Fitting an antibody to a bacterial DUF982 domain

The surface this antibody covers is a helical face and its neighbouring loops, where exposed tryptophans and leucines lie among acidic and basic side chains. It belongs to a DUF982 domain-containing protein from Pseudomonadota. Every structure and binding outcome here comes from a prediction model, and nothing has been measured in the laboratory.

The target sequence is: MADRPFRNPLLAKLDETSHYTIRSAWEGLEYLLRYWRGVENTSYRLAVHLCRDAVDGWTPPERAREALRRALDAAGLSIPNP

The starting antibody is: VH: QVQLQESGPGLVKPSETLSLTCTVSGGSINLKFEYLGWIRQPPGKGLEWIGSIEQEGRTFYNPSLKSRVTISVDTSKNQFSLKMNSMTAADTAVYYCARDELLFGFNSRSGFSGLFYYWGQGTLVTVSS VL: QSALTQPPSVSGAPGQRVAISCTGSSANIGGGKAVHWYQQLPRTAPKLLIYGNNKRASGVPDRFSGSQSGTSASLVITGLQPEDEADYFCQSPDKSLRAYVFGTGTKVTVL

Computed backbone of the complex, before any changes:
Amino acid sequence: MADRPFRNPLLAKLDETSHYTIRSAWEGLEYLLRYWRGVENTSYRLAVHLCRDAVDGWTPPERAREALRRALDAAGLSIPNP
Amino acid sequence: QVQLQESGPGLVKPSETLSLTCTVSGGSINLKFEYLGWIRQPPGKGLEWIGSIEQEGRTFYNPSLKSRVTISVDTSKNQFSLKMNSMTAADTAVYYCARDELLFGFNSRSGFSGLFYYWGQGTLVTVSS
Amino acid sequence: QSALTQPPSVSGAPGQRVAISCTGSSANIGGGKAVHWYQQLPRTAPKLLIYGNNKRASGVPDRFSGSQSGTSASLVITGLQPEDEADYFCQSPDKSLRAYVFGTGTKVTVL
Repeated sequence: MADRPFRNPLLAKLDETSHYTIRSAWEGLEYLLRYWRGVENTSYRLAVHLCRDAVDGWTPPERAREALRRALDAAGLSIPNP
Repeated sequence: QVQLQESGPGLVKPSETLSLTCTVSGGSINLKFEYLGWIRQPPGKGLEWIGSIEQEGRTFYNPSLKSRVTISVDTSKNQFSLKMNSMTAADTAVYYCARDELLFGFNSRSGFSGLFYYWGQGTLVTVSS
Repeated sequence: QSALTQPPSVSGAPGQRVAISCTGSSANIGGGKAVHWYQQLPRTAPKLLIYGNNKRASGVPDRFSGSQSGTSASLVITGLQPEDEADYFCQSPDKSLRAYVFGTGTKVTVL
């Protein structure tokens, strides 16, 4: 239940040559808490909170995905999907 | 090996504030990977979730208690605390602190934030006039 | 009037099978929320037994199993042992209450 998938995954940088394919809010939390290299600002904190809420079932997974996408973009950590 | 221990007064007068502390041993509190909570159990009755503190220090409280509950963390002392105002006889209970470790969930790829994996022994708080 | 209702007690002889129901609603179990189960031995703290509906916590014997269907969950103990005499509580998030709710509790008696 905690691992309800996003309709479309997000690709996030791990280093110059590798990435993490984020398929759910749970994987989003893992990335944000274990692999995040950006500034932990307001957009980061919102992404953490909404991923947490989605895992707990308080908010739809797609709302967490959008917050996560915005945090990744703002931090320069997003990788475009084809 | 991780252990939790509640401490605080066993007796509180009506209308006063309860203050309890949970000390964590055998490991450090790291809010990025912790879900820390308080649960109570009136004698001979069931369990009631009071509230939790989670990532980035966000608190989440049982709405029935929210107006009089505060949970806080002191990572330098490896402790987290419960304050509950305006105590009444109905608040007499065993109070438990509890903890879940998100890193366990990441490794197993199943994470449930409302999961209370580790519990303290509990401390009885009696509200008596 | 708890959001999760359990029978007050169940009993069985050693070696028997007992089942404990946890009846909820669309706001909790029926809304796809995971169910966790806790065992509370006399005068001790609760201990996690089953999480995520059907996954056993570390050290929990395979005679304990959990399941979920519709708005209800069930804990089954097969091969009942004297040390299984305890109170058992289900737990689930409840969207209406915006709270983590424990079931009313079931005392298991080993005859």

Heavy and light chain residues carry the prefixes H: and L:, numbered sequentially along each chain, and target residues have no prefix. We compare each mutant with the parent, the best design so far.

We begin with L:p.Tyr100Val in CDR-L3, where the tyrosine hydrogen-bonds to Asp56 and rests against Trp58. Predicted affinity falls sharply, and the model cannot place the antibody with confidence. Valine has neither the hydroxyl nor the ring, so it probably gives up both contacts.

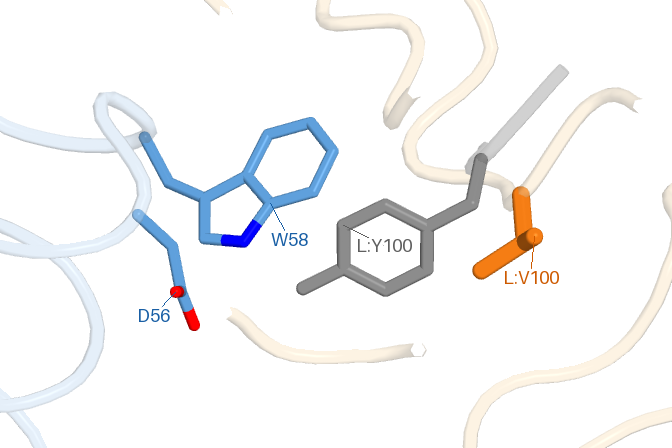
L:p.Tyr100Val beside Asp56 and Trp58, with the old side chain in gray, the new one in orange and target residues in blue. In every panel, a dashed line is a polar contact in that particular model; the discussion ignores those that don't recur across predictions.

In CDR-H3, H:p.Gly105Tyr replaces a glycine that just grazes Trp26. The modelled interaction is essentially unchanged, so we keep the parent. The new ring does lie against Trp26, a reminder that an added contact need not bring a gain.

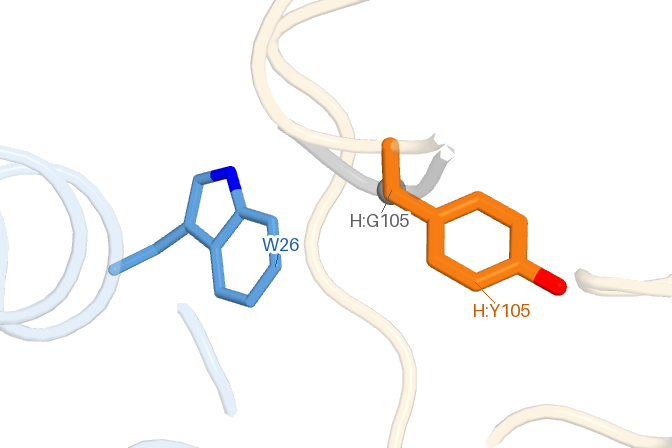
H:p.Gly105Tyr beside Trp26.

Further along that loop come H:p.Arg109Ser and H:p.Ser110Phe together. The arginine forms a salt bridge with Glu27, and the serine brushes Trp26. This mutant comes out far behind in the prediction, with no reliable placement. The lost charge, the added bulk or both could be responsible.

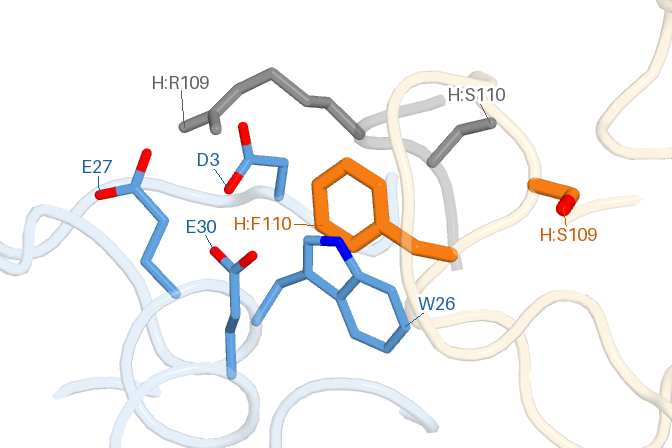
H:p.Arg109Ser and H:p.Ser110Phe laid onto the parent's pose, near Asp3, Trp26, Glu27 and Glu30.

Now consider H:p.Arg58Lys in CDR-H2, whose arginine lies against His49 and pairs with Asp53. The modelled interaction gets much weaker, and the pose becomes uncertain. Lysine keeps the charge, which suggests that arginine's reach or its flat guanidinium group matters too.

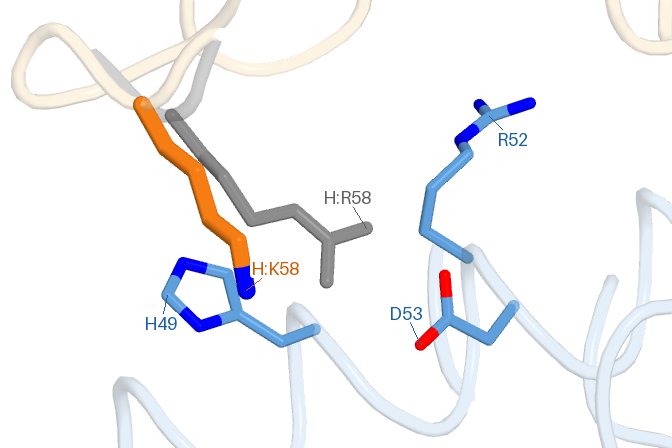
H:p.Arg58Lys laid onto the parent's pose, near His49, Arg52 and Asp53.

H:p.Ser110Asn and L:p.Ala99Tyr alter residues that only skim Trp26 and Trp58, respectively. The pair is expected to hurt binding, and no dependable pose emerges. Both side chains grow, but such faint original contacts do not explain the loss.

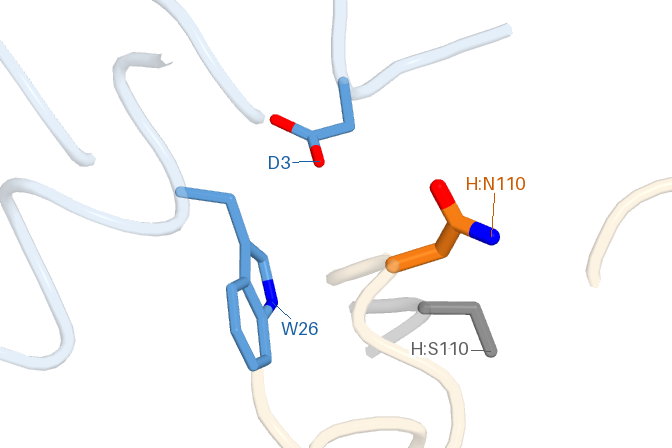
H:p.Ser110Asn near Asp3 and Trp26.

With H:p.Ser113Gln, we change a CDR-H3 serine that nestles against Asp56 and hydrogen-bonds to it. The mutant is far inferior by the score, and its placement is doubtful. Glutamine can also donate a hydrogen bond, but it may be too long for such close quarters.

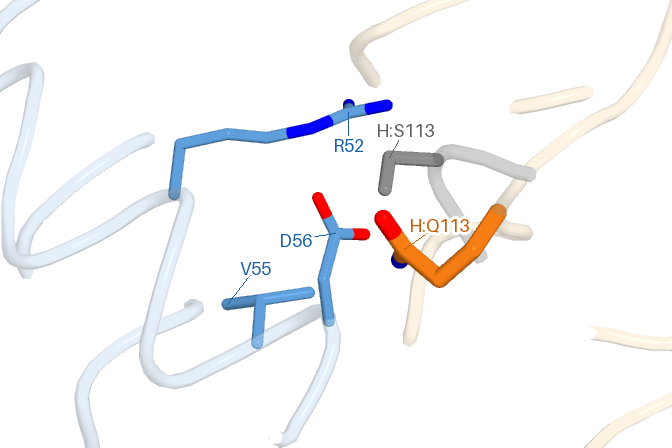
H:p.Ser113Gln near Arg52, Val55 and Asp56.

Take H:p.Gly111Ile with L:p.Arg98Thr. The glycine lightly touches Ala2, Trp26 and Val55, while the arginine leans on Trp58. Predicted affinity falls steeply, and the model finds no convincing arrangement. Isoleucine might crowd or stiffen the loop, and threonine might leave Trp58 less covered, though we cannot separate the two.

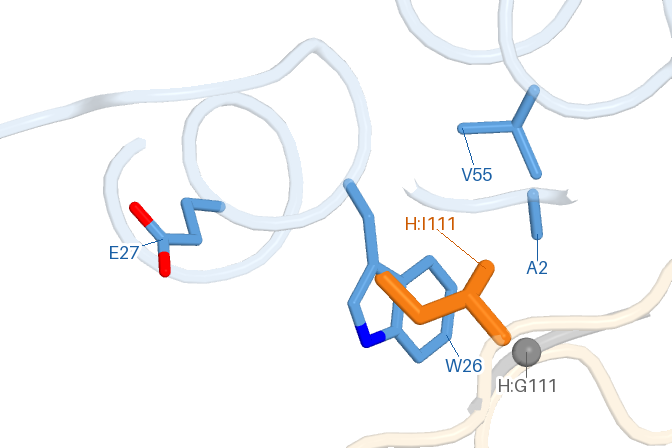
H:p.Gly111Ile laid onto the parent's pose, near Ala2, Trp26, Glu27 and Val55.

H:p.Arg109Gly and L:p.Arg98Val revisit the arginines that meet Glu27 and Trp58. This combination comes out behind in the prediction, again without a trustworthy pose. Shortening these side chains plausibly costs contacts, but neither position is tested alone.

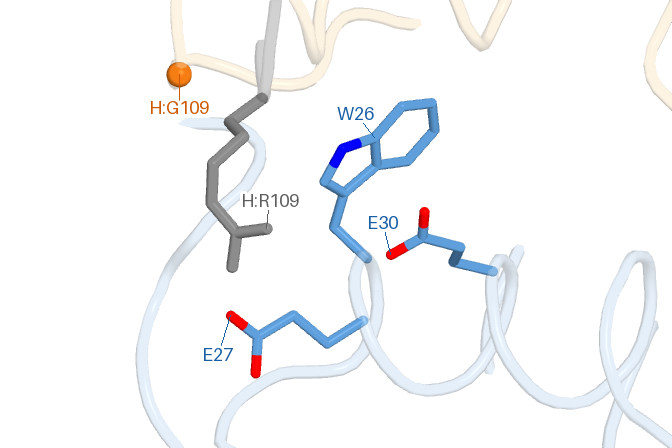
H:p.Arg109Gly laid onto the parent's pose, near Trp26, Glu27 and Glu30.

In H:p.Asn107Glu with L:p.Asp94Phe, the asparagine sits at the fringe of Arg34 and the aspartate at the fringe of Trp58. The modelled interaction gets weaker, and the pose is unsettled. An acid near arginine and a ring near tryptophan both sound reasonable, and the contacts leave this result unexplained.

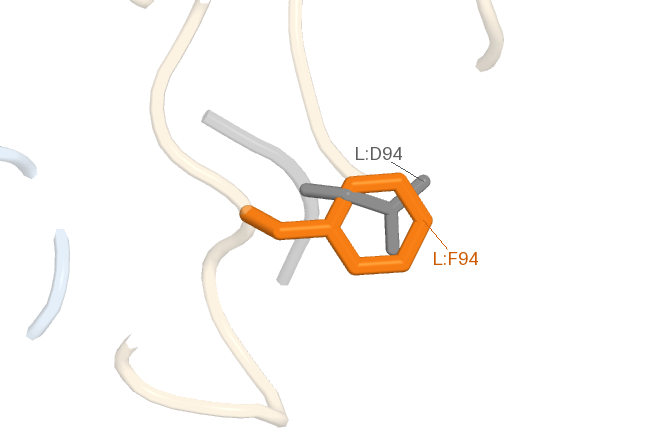
L:p.Asp94Phe, with no target residue close enough to be drawn.

H:p.Arg58Met changes the partner of His49 and Asp53, while L:p.Lys33Asn changes a CDR-L1 lysine that hydrogen-bonds to the Gly57 backbone. Together they are inferior by the score, with no secure placement. Methionine cannot form the salt bridge, a likely cost, although the asparagine may contribute.

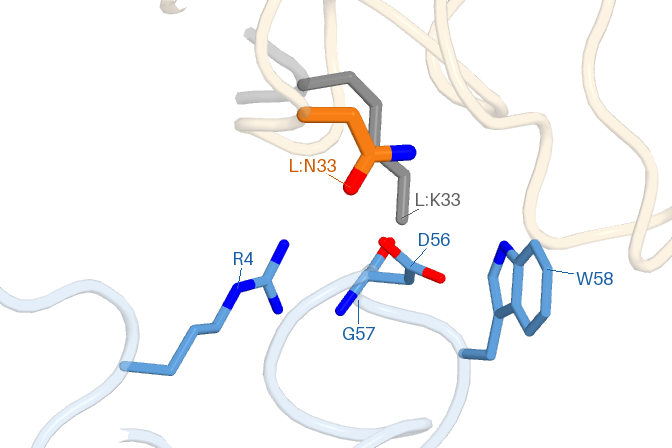
L:p.Lys33Asn near Arg4, Asp56, Gly57 and Trp58.

Back in CDR-H2, H:p.Gln55Phe replaces a glutamine resting on Leu33. Predicted affinity rises greatly, and this mutant becomes the parent. The ring settles against Arg45, Val48 and His49, where valine and the flanks of the two polar side chains probably make a good seat for an aromatic group. The interface shifts as well. The backbones of H:Leu31, H:Lys32 and H:Glu34 gain hydrogen bonds to Arg52, and H:Glu54 and H:Glu56 escape close approaches to Asp56 and Glu40, though H:Phe33 loses Arg34.

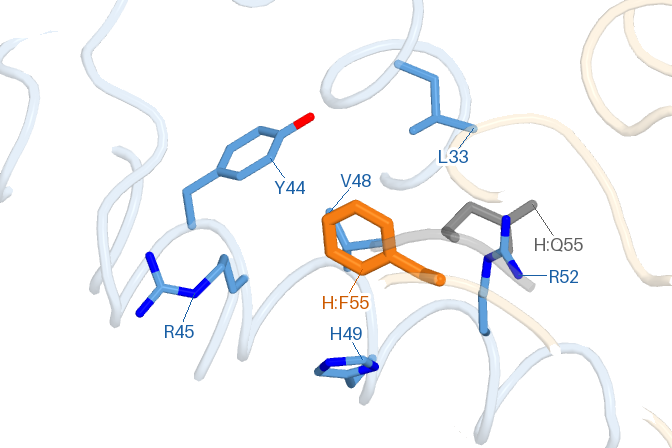
H:p.Gln55Phe among Leu33, Tyr44, Arg45, Val48, His49 and Arg52.

On this parent we try H:p.Arg58His, where the arginine still contacts His49 and Asp53. The mutation is expected to hurt binding badly, and confidence in the pose is lost. Histidine is shorter and mostly neutral. Taken with lysine and methionine, it suggests that this site needs arginine's shape and charge together.

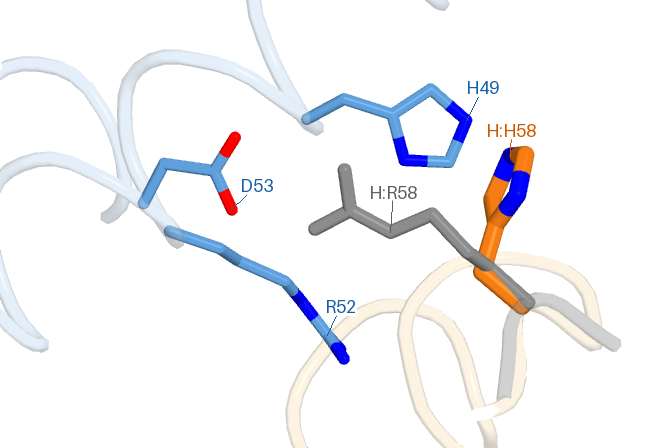
H:p.Arg58His laid onto the parent's pose, near His49, Arg52 and Asp53.

H:p.Tyr35Arg arrives with L:p.Asp94Leu. The CDR-H1 tyrosine lies against Arg52 and hydrogen-bonds to Asp56, while the aspartate hardly reaches Trp58. The modelled interaction gets stronger, and both mutations are carried forward. H:Arg35 forms salt bridges with Asp53 and Asp56, which may offset its closeness to the positive Arg52. That residue trades its three backbone hydrogen bonds for a salt bridge with H:Asp100 and contact with H:Leu102. Meanwhile, L:Leu94 and L:Leu97 make backbone hydrogen bonds with Trp58. Better charge pairing is a plausible reason, but neither mutation can take the credit alone.

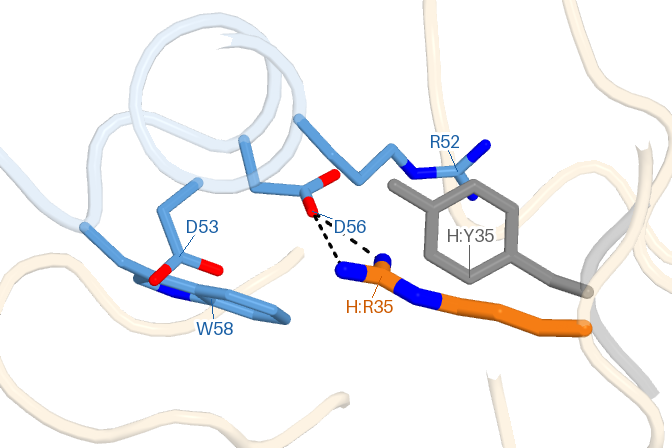
H:p.Tyr35Arg near Arg52, Asp53, Asp56 and Trp58.

Next are H:p.Leu103Arg and L:p.Lys33Gln. By now the leucine only grazes Trp26, and the lysine rests on Gly57. The mutant comes out ahead in the prediction and becomes the parent. L:Gln33 hydrogen-bonds to Arg4 and the Asp56 backbone, and a neutral amide may suit Arg4 better than lysine does, while reaching farther than the earlier asparagine. H:Arg103 makes no lasting target contact, yet nearby H:Asn107 gains hydrogen bonds to Glu30 and Arg34, and H:Ser108 gains one to Trp26. Either mutation could therefore matter.

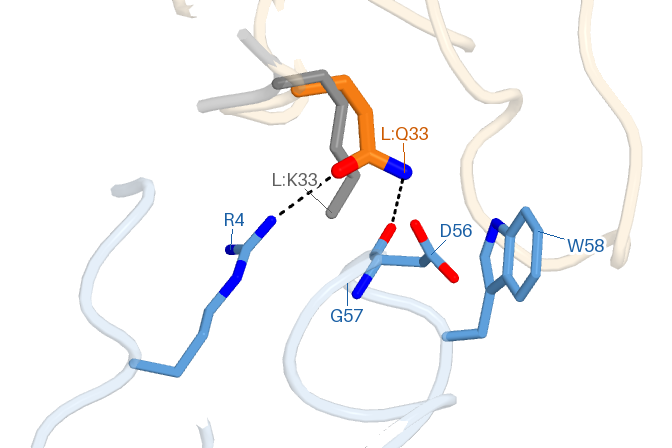
L:p.Lys33Gln near Arg4, Asp56, Gly57 and Trp58.

L:p.Leu94Arg changes a residue whose backbone hydrogen-bonds to Trp58. Predicted affinity holds about level, and the leucine stays. Arginine keeps the same bond, so the contact here seems to depend little on the side chain.

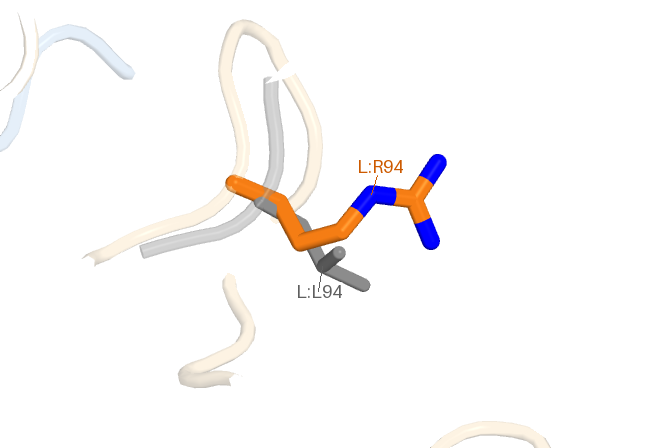
L:p.Leu94Arg, with no target residue close enough to be drawn.

Consider H:p.Glu56Asp with L:p.Pro93Val. The glutamate lies along Arg45, forms a salt bridge with it and hydrogen-bonds to His49, while the proline sits against Trp58. Predicted affinity falls, so the parent stands. Aspartate keeps Arg45 but misses His49, probably because it is shorter, and valine still touches Trp58. Elsewhere, H:Phe112 moves from Ala2 to Met1, and the hydrogen bonds from H:Lys32 to Tyr44 and from L:Gln33 to Asp56 disappear. Either mutation might cause these shifts.

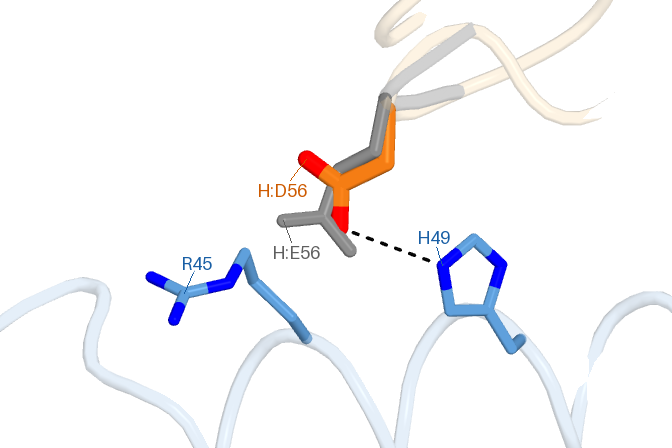
H:p.Glu56Asp beside Arg45 and His49.

The best design overall carries H:p.Tyr35Arg, H:p.Gln55Phe, H:p.Leu103Arg, L:p.Lys33Gln and L:p.Asp94Leu. It is far superior to the start by the score, and its interface is predicted with confidence.

Its sequence is: VH: QVQLQESGPGLVKPSETLSLTCTVSGGSINLKFERLGWIRQPPGKGLEWIGSIEFEGRTFYNPSLKSRVTISVDTSKNQFSLKMNSMTAADTAVYYCARDELRFGFNSRSGFSGLFYYWGQGTLVTVSS VL: QSALTQPPSVSGAPGQRVAISCTGSSANIGGGQAVHWYQQLPRTAPKLLIYGNNKRASGVPDRFSGSQSGTSASLVITGLQPEDEADYFCQSPLKSLRAYVFGTGTKVTVL

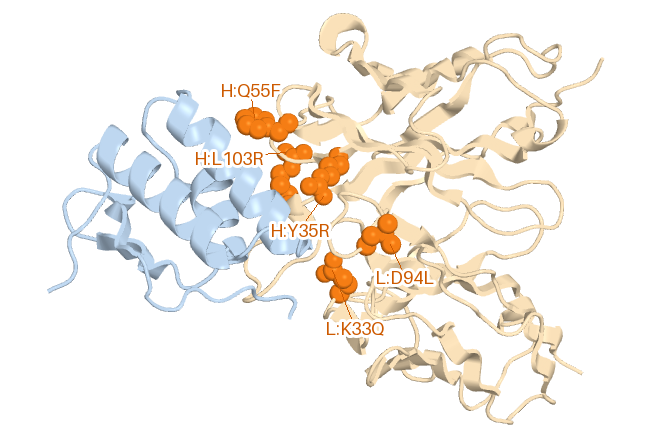
The whole final complex, with the target in pale blue, the antibody in pale orange and side chains that differ from the start as orange spheres.

So what does this target want? The predictions favor an aromatic ring at H:55, against Arg45, Val48 and His49, the clearest gain from a single mutation. For the acidic Asp53 and Asp56, they favor arginine at H:58 and a small hydrogen-bonding serine at H:113. They also favor L:Tyr100 beside Trp58, which H:Phe60, L:Pro93 and L:Arg98 help to cover. On the other side of the site, H:Leu102 and H:Phe106 supply hydrophobic contact around Trp26.

With less certainty, since the evidence comes from paired mutations, the predictions favor arginine at H:35 facing Asp56, glutamate at H:56 reaching both Arg45 and His49, and glutamine at L:33 beside Arg4. They argue against replacing H:Arg58, even with lysine, against lengthening H:Ser113 and against shrinking L:Tyr100. Extra bulk at H:105 or a positive charge at L:94 brings no predicted benefit.